Interviewer: How does the starting design, a 90-residue minibinder, sit on its target, a DUF6957 domain-containing protein from Pseudomonadaceae?

Target: MSQQTARLALLQAPGTAMIGHQLTNAHAIELIAEGFPGRHFCLVRDWIWVDLALPEAVREELNRIPLLPVMLYANCVVTDSLGRFGEGDWVRSTPLVSFTHGCFFETHDTVYALLGHGVRKRAELSAMVKIFRVERE

Starting design: GRVVVPFPLEEMGGVIFVLSERFKYAAKSEPKIKRVGERINEEKGTISLIFDFDSKEKVWELVKEVMSSKSAPENTKEIILNRFKYFLGI

Co-folded model of the target and the binder:
């Protein structure tokens, strides 16, 4: 399965509405600086909360790290603190560490601020792995 | 220093993806390891683990520690360990 095929399948999959936060960009950045000092962040819109379908052994392995079996896909980066992605790029996260204040999706690499409303979907871990962006370095 | 260790994406993509998260967590307590990441090359069909480090010996020690605690077939562990040895140059 190609990246493009995997990405399109995720976008076309059925999902349920997920209410988000009506934070301004500036306010979100302020709250991240307070709650996650020194962390890299990425503000996103048009996001998908992805519950991972994965074997029980893999779920247990994630839990022991610990991580939750959830990943994020977002169609629209608003701003990325490291400049890895431009405005309007899509992005896919690594697994969830914590979700706080109804909008801060923390991963090992990045704190994603989920702006506005999104959707919740289910997808295979293997499909999500194939949905990747080449970062500029 | 930096090392990039490639694995076959189709056979090992999920395994290596989860393993990268274990290495990120484990590396938090090792100051000689600066960054752990992963990179996919669709054209080559690979998923690679990437370590930025000040000591390749500390990377090898971490890899051995993580792999010793991993529940996996011994031949799978041996494949991963041998690839790290090769690419680290040990």
């Amino acid at each position: 399965m190609s990246q493009q095929t995997a990405r399109l399948a995720l976008l076309q999959a059925p999902g349920t509405a997920m209410i988000g936060h009506q934070l301004t960009n500036a306010h979100a950045i302020e709250l991240i600086a307070e709650g996650f000092p020194g962390r890299h962040f990425c503000l996103v819109r048009d996001w998908i909360w992805v519950d991972l379908a994965l074997p029980e052994a893999v779920r247990e392995e994630l839990n022991r790290i610990p991580l939750l079996p959830v990943m994020l896909y977002a169609n629209c980066v608003v701003t990325d603190s490291l400049g890895r992605f431009g405005e309007g790029d899509w992005v896919r996260s690594t697994p969830l560490v914590s979700f706080t204040h109804g909008c801060f999706f923390e991963t090992h690499d990045t704190v994603y601020a989920l702006l506005g409303h999104g959707v919740r979907k289910r997808a295979e871990l293997s499909a999500m792995v194939k949905i990747f962006r080449v970062e500029r370095e | 220093g930096r090392v990039v260790v490639p694995f076959p994406l189709e056979e090992m993509g999920g395994v290596i993806f989860v393993l990268s998260e274990r290495f990120k967590y484990a590396a938090k307590s090792e100051p000689k390891i600066k960054r752990v990441g992963e990179r996919i090359n669709e054209e080559k069909g690979t998923i690679s683990l990437i370590f930025d480090f000040d000591s390749k010996e500390k990377v090898w020690e971490l890899v051995k520690e993580v792999m010793s605690s991993k529940s996996a077939p011994e031949n799978t562990k041996e494949i991963i360990l041998n690839r790290f040895k090769y690419f680290l140059g040990i």

Designer: Its first helix lies against the target, with Phe17 on the target's Met71, Thr94, Pro95, Leu125 and Val129. The binder's Val18, Glu21, Arg22 and Tyr25 follow the target's stretch from Glu61 to Leu67, and a strand and loops add further contacts. All structures and binding effects here are model predictions, so experiments might disagree.

Interviewer: In the binder's second strand, Ile40 rests against the target's Val129 and Phe132. What does valine in its place do?

Designer: Predicted affinity is about the same, so the starting design stays. Valine keeps the Phe132 contact but loses Val129, which seems dispensable for this position.

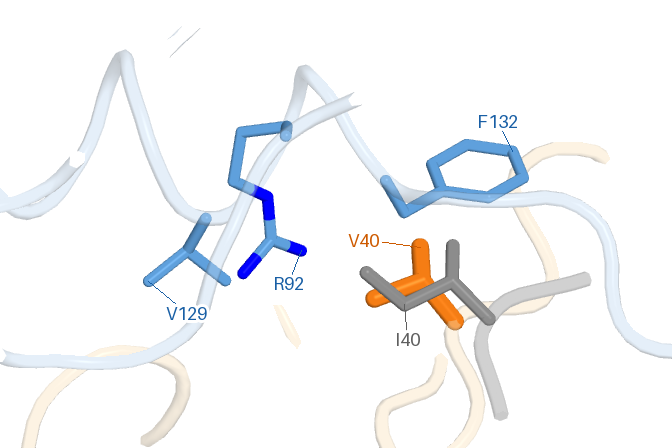
Valine (orange) in place of the binder's Ile40 (gray), with the target's Arg92, Val129 and Phe132 in blue. The close-ups each come from a single predicted structure, whose polar contacts are dashed; the discussion ignores those that don't recur across predictions.

Interviewer: And methionine in place of Lys24, a binder helix residue that forms a salt bridge with the target's Asp109?

Designer: The variant scores level with the start and is not kept. Methionine makes no steady target contact, so the bridge probably adds little, or new packing elsewhere offsets its loss.

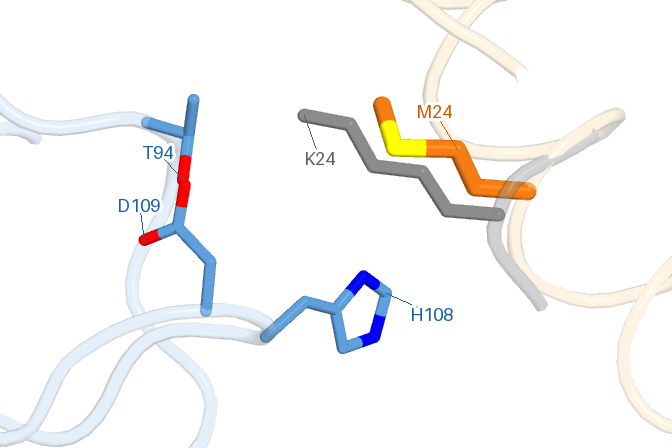
Methionine in place of Lys24, near the target's Thr94, His108 and Asp109.

Interviewer: In a binder loop, Lys70 pairs with the target's Glu61. What about arginine there?

Designer: That is computed to be neutral, and lysine stays. Arginine carries the same positive charge and makes the same salt bridge.

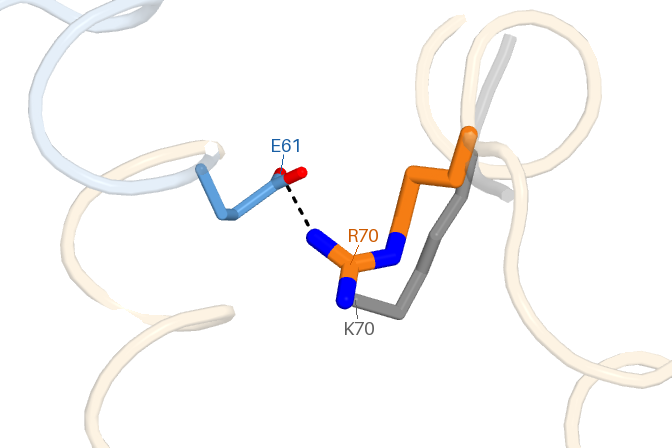
Arginine in place of Lys70, with the target's Glu61.

Interviewer: Ala72, in that loop, has no steady contact with the target. How does leucine fare in its place?

Designer: Predicted affinity rises sharply, making this the best design so far. Leu72 lies against the target's Glu61, while the binder's Val15 and Val18 gain contact with the target's Val58. The larger nonpolar side chain may fill a gap and settle the helix differently, outweighing lost polar contacts with the target's His108 and Asp109.

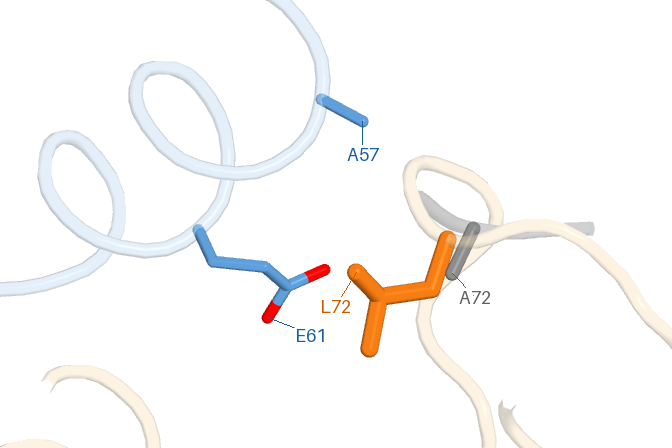
Leucine in place of Ala72, by the target's Ala57 and Glu61, with the old binder laid onto the new pose.

Interviewer: With Leu72 carried forward, the binder's Lys70 only grazes the target's Arg64. What if serine replaces that lysine?

Designer: Predicted affinity hardly moves, and the substitution is dropped. Serine hydrogen-bonds to the target's Glu61, and the position apparently needs no positive charge.

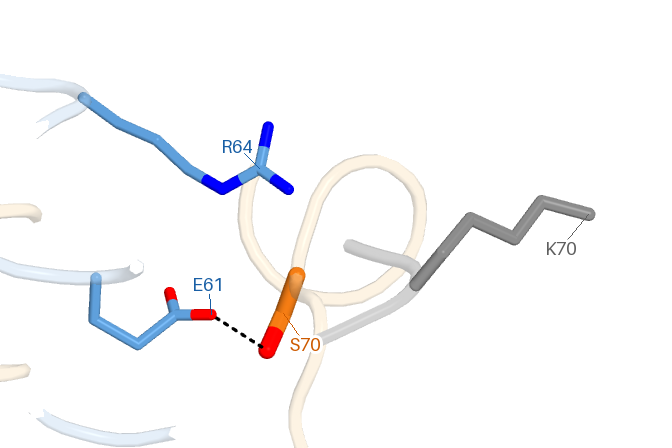
Serine in place of Lys70, by the target's Glu61 and Arg64, with the old binder superimposed on the new pose.

Interviewer: Its neighbor Ser71 touches the target's Glu60 and Glu61 and hydrogen-bonds to Arg64. What does lysine in place of Ser71 do?

Designer: It scores far below the best design so far. Lysine only brushes those three residues, despite two being acidic. A small polar side chain probably fits where a long one cannot, and the target's Arg64 may repel the added charge.

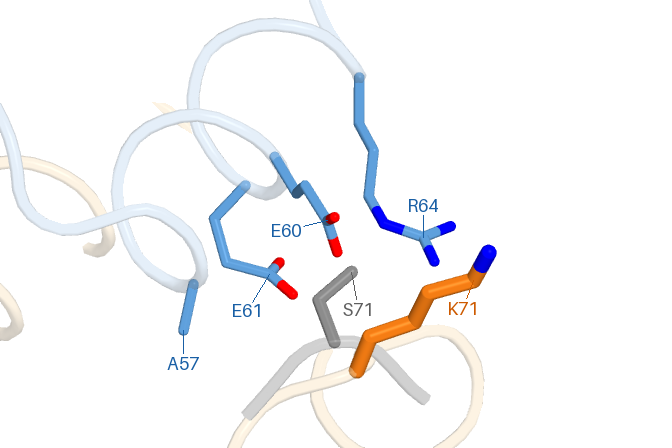
Lysine in place of Ser71, with the target's Ala57, Glu60, Glu61 and Arg64.

Interviewer: The binder's Ile40 still meets the target's Val129 and Phe132. How does valine do there with Leu72 present?

Designer: The variant scores about the same, so isoleucine stays. The shorter side chain again reaches only Phe132, which appears sufficient.

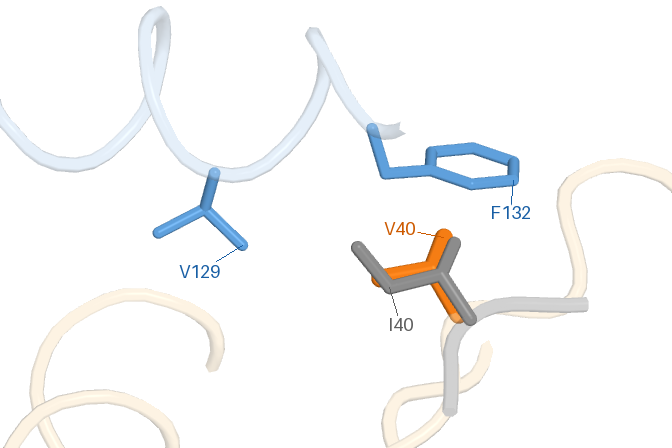
Valine in place of Ile40, beside the target's Val129 and Phe132.

Interviewer: On the binder's helix, Glu21 lies against the target's Leu67 and Pro95. What about tryptophan in its place?

Designer: This is expected to help, and it becomes the best design so far. Trp21 keeps both contacts and adds the target's Thr94 and His108, while the binder's Tyr25 reaches the target's Leu67. A broad ring likely covers this partly nonpolar patch better than a charged carboxylate does.

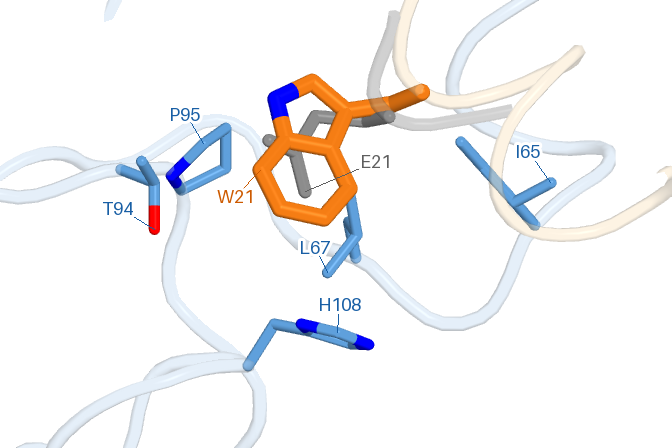
Tryptophan in place of Glu21, among the target's Ile65, Leu67, Thr94, Pro95 and His108.

Interviewer: The binder now carries Leu72 and Trp21. What happens with asparagine in place of Trp21 on that patch?

Designer: Predicted affinity falls steeply, so tryptophan stays. Asparagine merely skims the target's Ile65, Leu67, Thr94 and Pro95, and is presumably too short and polar to cover them.

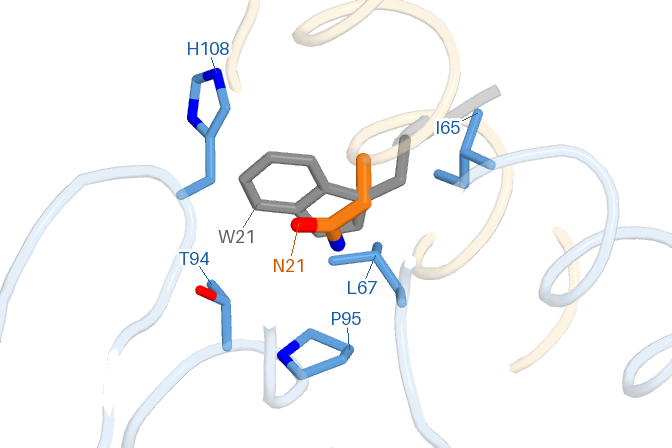
Asparagine in place of Trp21, with the target's Ile65, Leu67, Thr94, Pro95 and His108.

Interviewer: Pro73, in the binder's loop, makes only glancing contact with the target's Ala57. What does aspartate do there?

Designer: It is computed to make little difference and is not kept. Aspartate finds no steady partner, suggesting that this position lies outside the working interface.

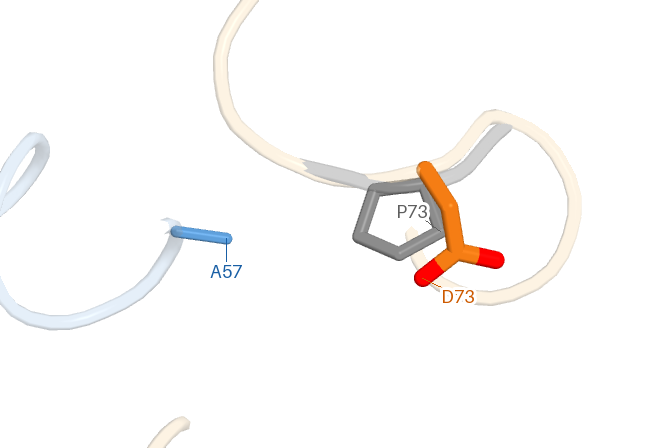
Aspartate in place of Pro73, near the target's Ala57.

Interviewer: What about phenylalanine in place of the binder's Trp21, which covers the target's Leu67, Thr94, Pro95 and His108?

Designer: The two score alike, and Trp21 remains. Phenylalanine touches the same residues, so an aromatic face seems to matter more than anything specific to tryptophan.

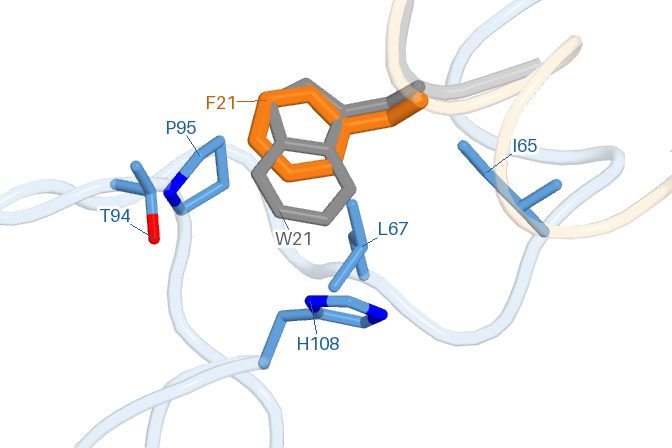
Phenylalanine in place of Trp21, among the target's Ile65, Leu67, Thr94, Pro95 and His108.

Interviewer: Arg22, on the binder's helix, forms a salt bridge with the target's Glu61 and lies along Ile65 and the similarly charged Arg64. How does leucine do in its place?

Designer: It is computed to be strongly unfavorable and is set aside. The variant cannot be placed reliably on the target, so its contacts offer no explanation, though leucine cannot form the salt bridge.

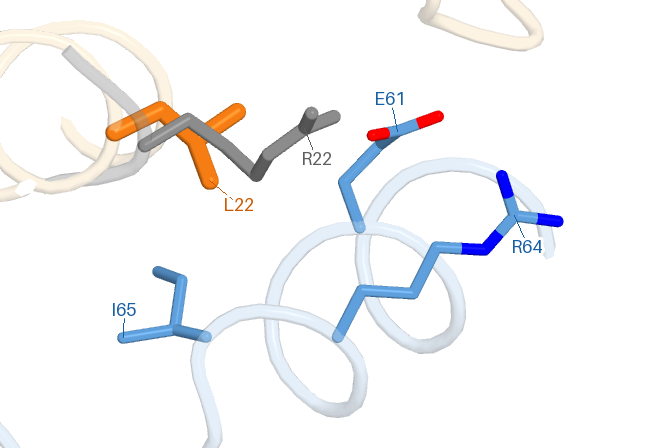
Leucine in place of Arg22, with the target's Glu61, Arg64 and Ile65.

Interviewer: Gly14, earlier in that helix, scarcely reaches the target's Val58, Leu125 and Val129. What about glutamate there?

Designer: Predicted affinity holds steady, and glycine stays. Glutamate touches the target's Pro55, Leu125 and Ser126 and hydrogen-bonds to the Ser126 backbone. It also nears the target's Glu124, where repulsion may cancel those gains.

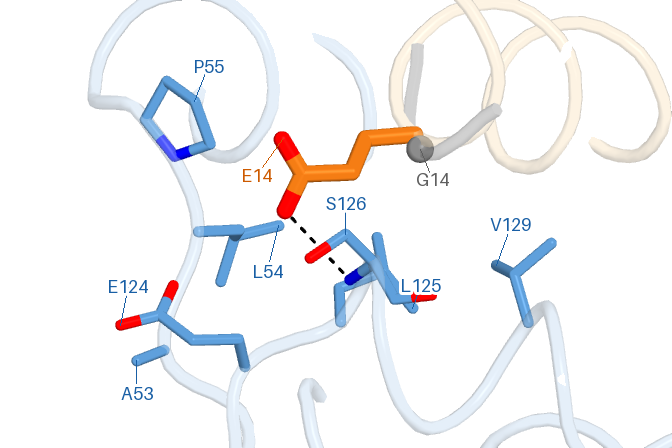
Glutamate in place of Gly14, with target residues including Pro55, Glu124, Leu125 and Ser126.

Interviewer: And asparagine in place of the binder's Arg22, the salt-bridge partner of the target's Glu61?

Designer: Predicted affinity is much lower, so arginine stays. Asparagine hydrogen-bonds to the side chain and backbone of Glu61 and still touches the target's Ile65. These neutral bonds apparently cannot replace arginine's charge and reach.

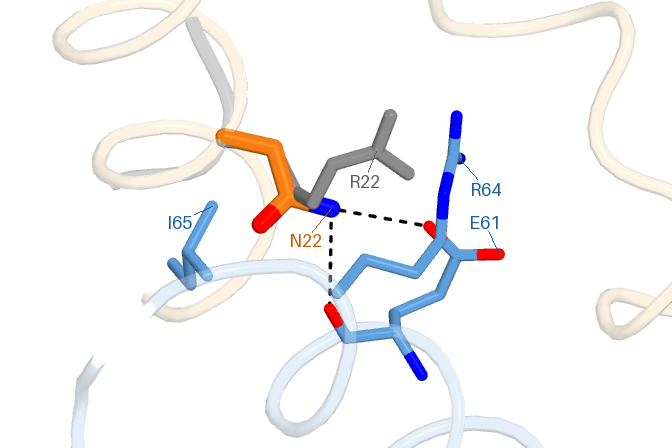
Asparagine in place of Arg22, beside the target's Glu61, Arg64 and Ile65.

Interviewer: What does leucine do in place of the binder's Lys70, which only brushes the target's Arg64?

Designer: It is expected to hurt badly and is not kept. Leucine rests on the target's Glu61, and the binder's Ser69 loses its hydrogen bond to that residue. The binder's Ser71 trades some packing for hydrogen bonds, and Val15 leaves the target's Val58. The serine variant loses the same Ser69 and Val15 contacts harmlessly, so those losses alone do not explain the drop. The position may simply prefer polar side chains.

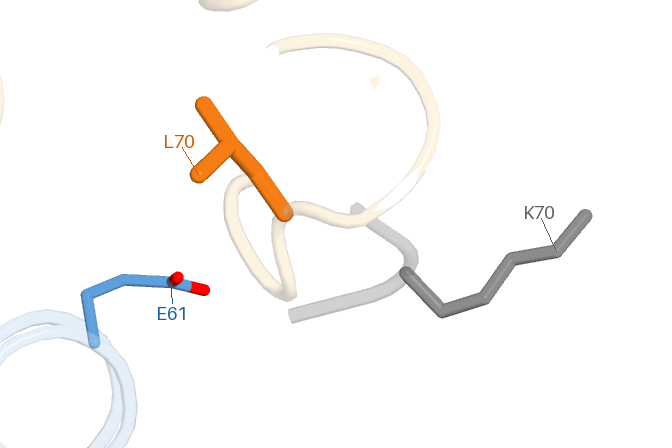
Leucine in place of Lys70, by the target's Glu61, with the old binder overlaid on the new pose.

Interviewer: And leucine in place of the binder's Pro73, just within reach of the target's Ala57?

Designer: The variant scores on a par with the best design so far, and proline stays. Like aspartate, leucine makes no lasting contact, which may be why such different side chains are tolerated.

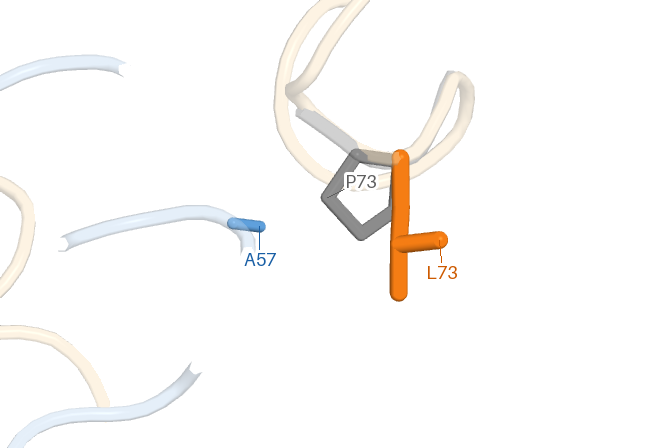
Leucine in place of Pro73, near the target's Ala57.

Interviewer: How about tyrosine in place of the binder's Arg22, against the target's Glu61, Arg64 and Ile65?

Designer: That scores far below the best design so far. No dependable binding arrangement emerges, so there are no contacts to interpret. Taken with leucine and asparagine, it suggests that neither bulk nor hydrogen bonding makes up for a long, positive side chain.

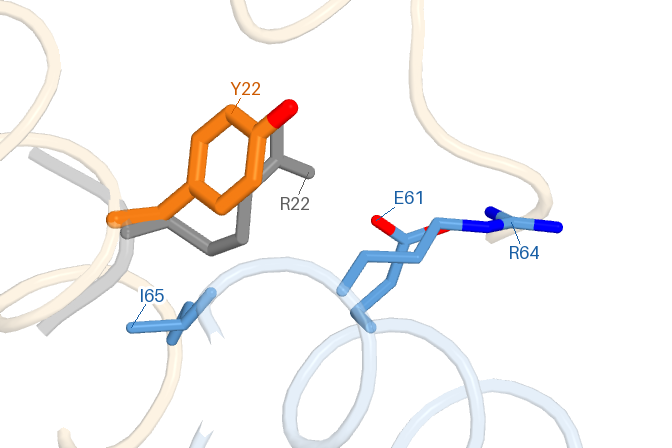
Tyrosine in place of Arg22, with the target's Glu61, Arg64 and Ile65.

Interviewer: Which design comes out best overall?

Designer: The one with leucine in place of Ala72 and tryptophan in place of Glu21. Its predicted affinity is far higher than the start's, and its interface is modelled with confidence.

Final design: GRVVVPFPLEEMGGVIFVLSWRFKYAAKSEPKIKRVGERINEEKGTISLIFDFDSKEKVWELVKEVMSSKSLPENTKEIILNRFKYFLGI

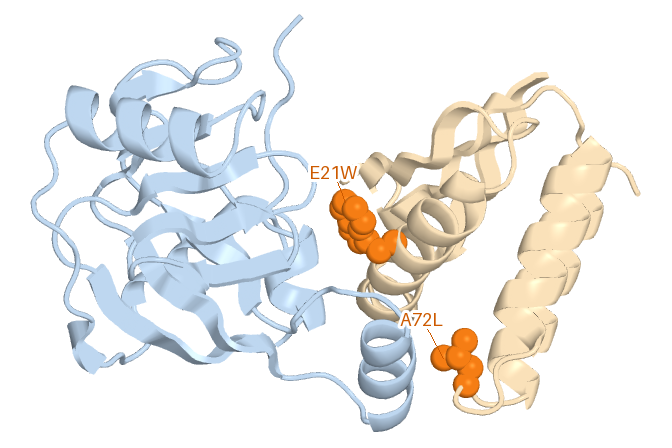
The final complex, with the target pale blue, the binder pale orange and the side chains that differ from the start as orange spheres.

Interviewer: What does this target want from a binder?

Designer: The predictions favor a helix with an aromatic ring at binder position 21, over the target's Leu67, Thr94, Pro95 and His108, and arginine at 22, paired with the target's Glu61. In the binder's loop beside that glutamate, they favor leucine over alanine at 72, a small polar serine at 71 and a polar residue at 70. The binder's Val15, Phe17, Val18 and Tyr25 supply further packing, though no variant tests them.

Binder positions 14, 24, 40 and 73 tolerate the substitutions tried, without predicted gain. The changes computed to hurt, and so the ones to avoid, are a short polar side chain at 21, an uncharged one at 22, leucine at 70 and lysine at 71.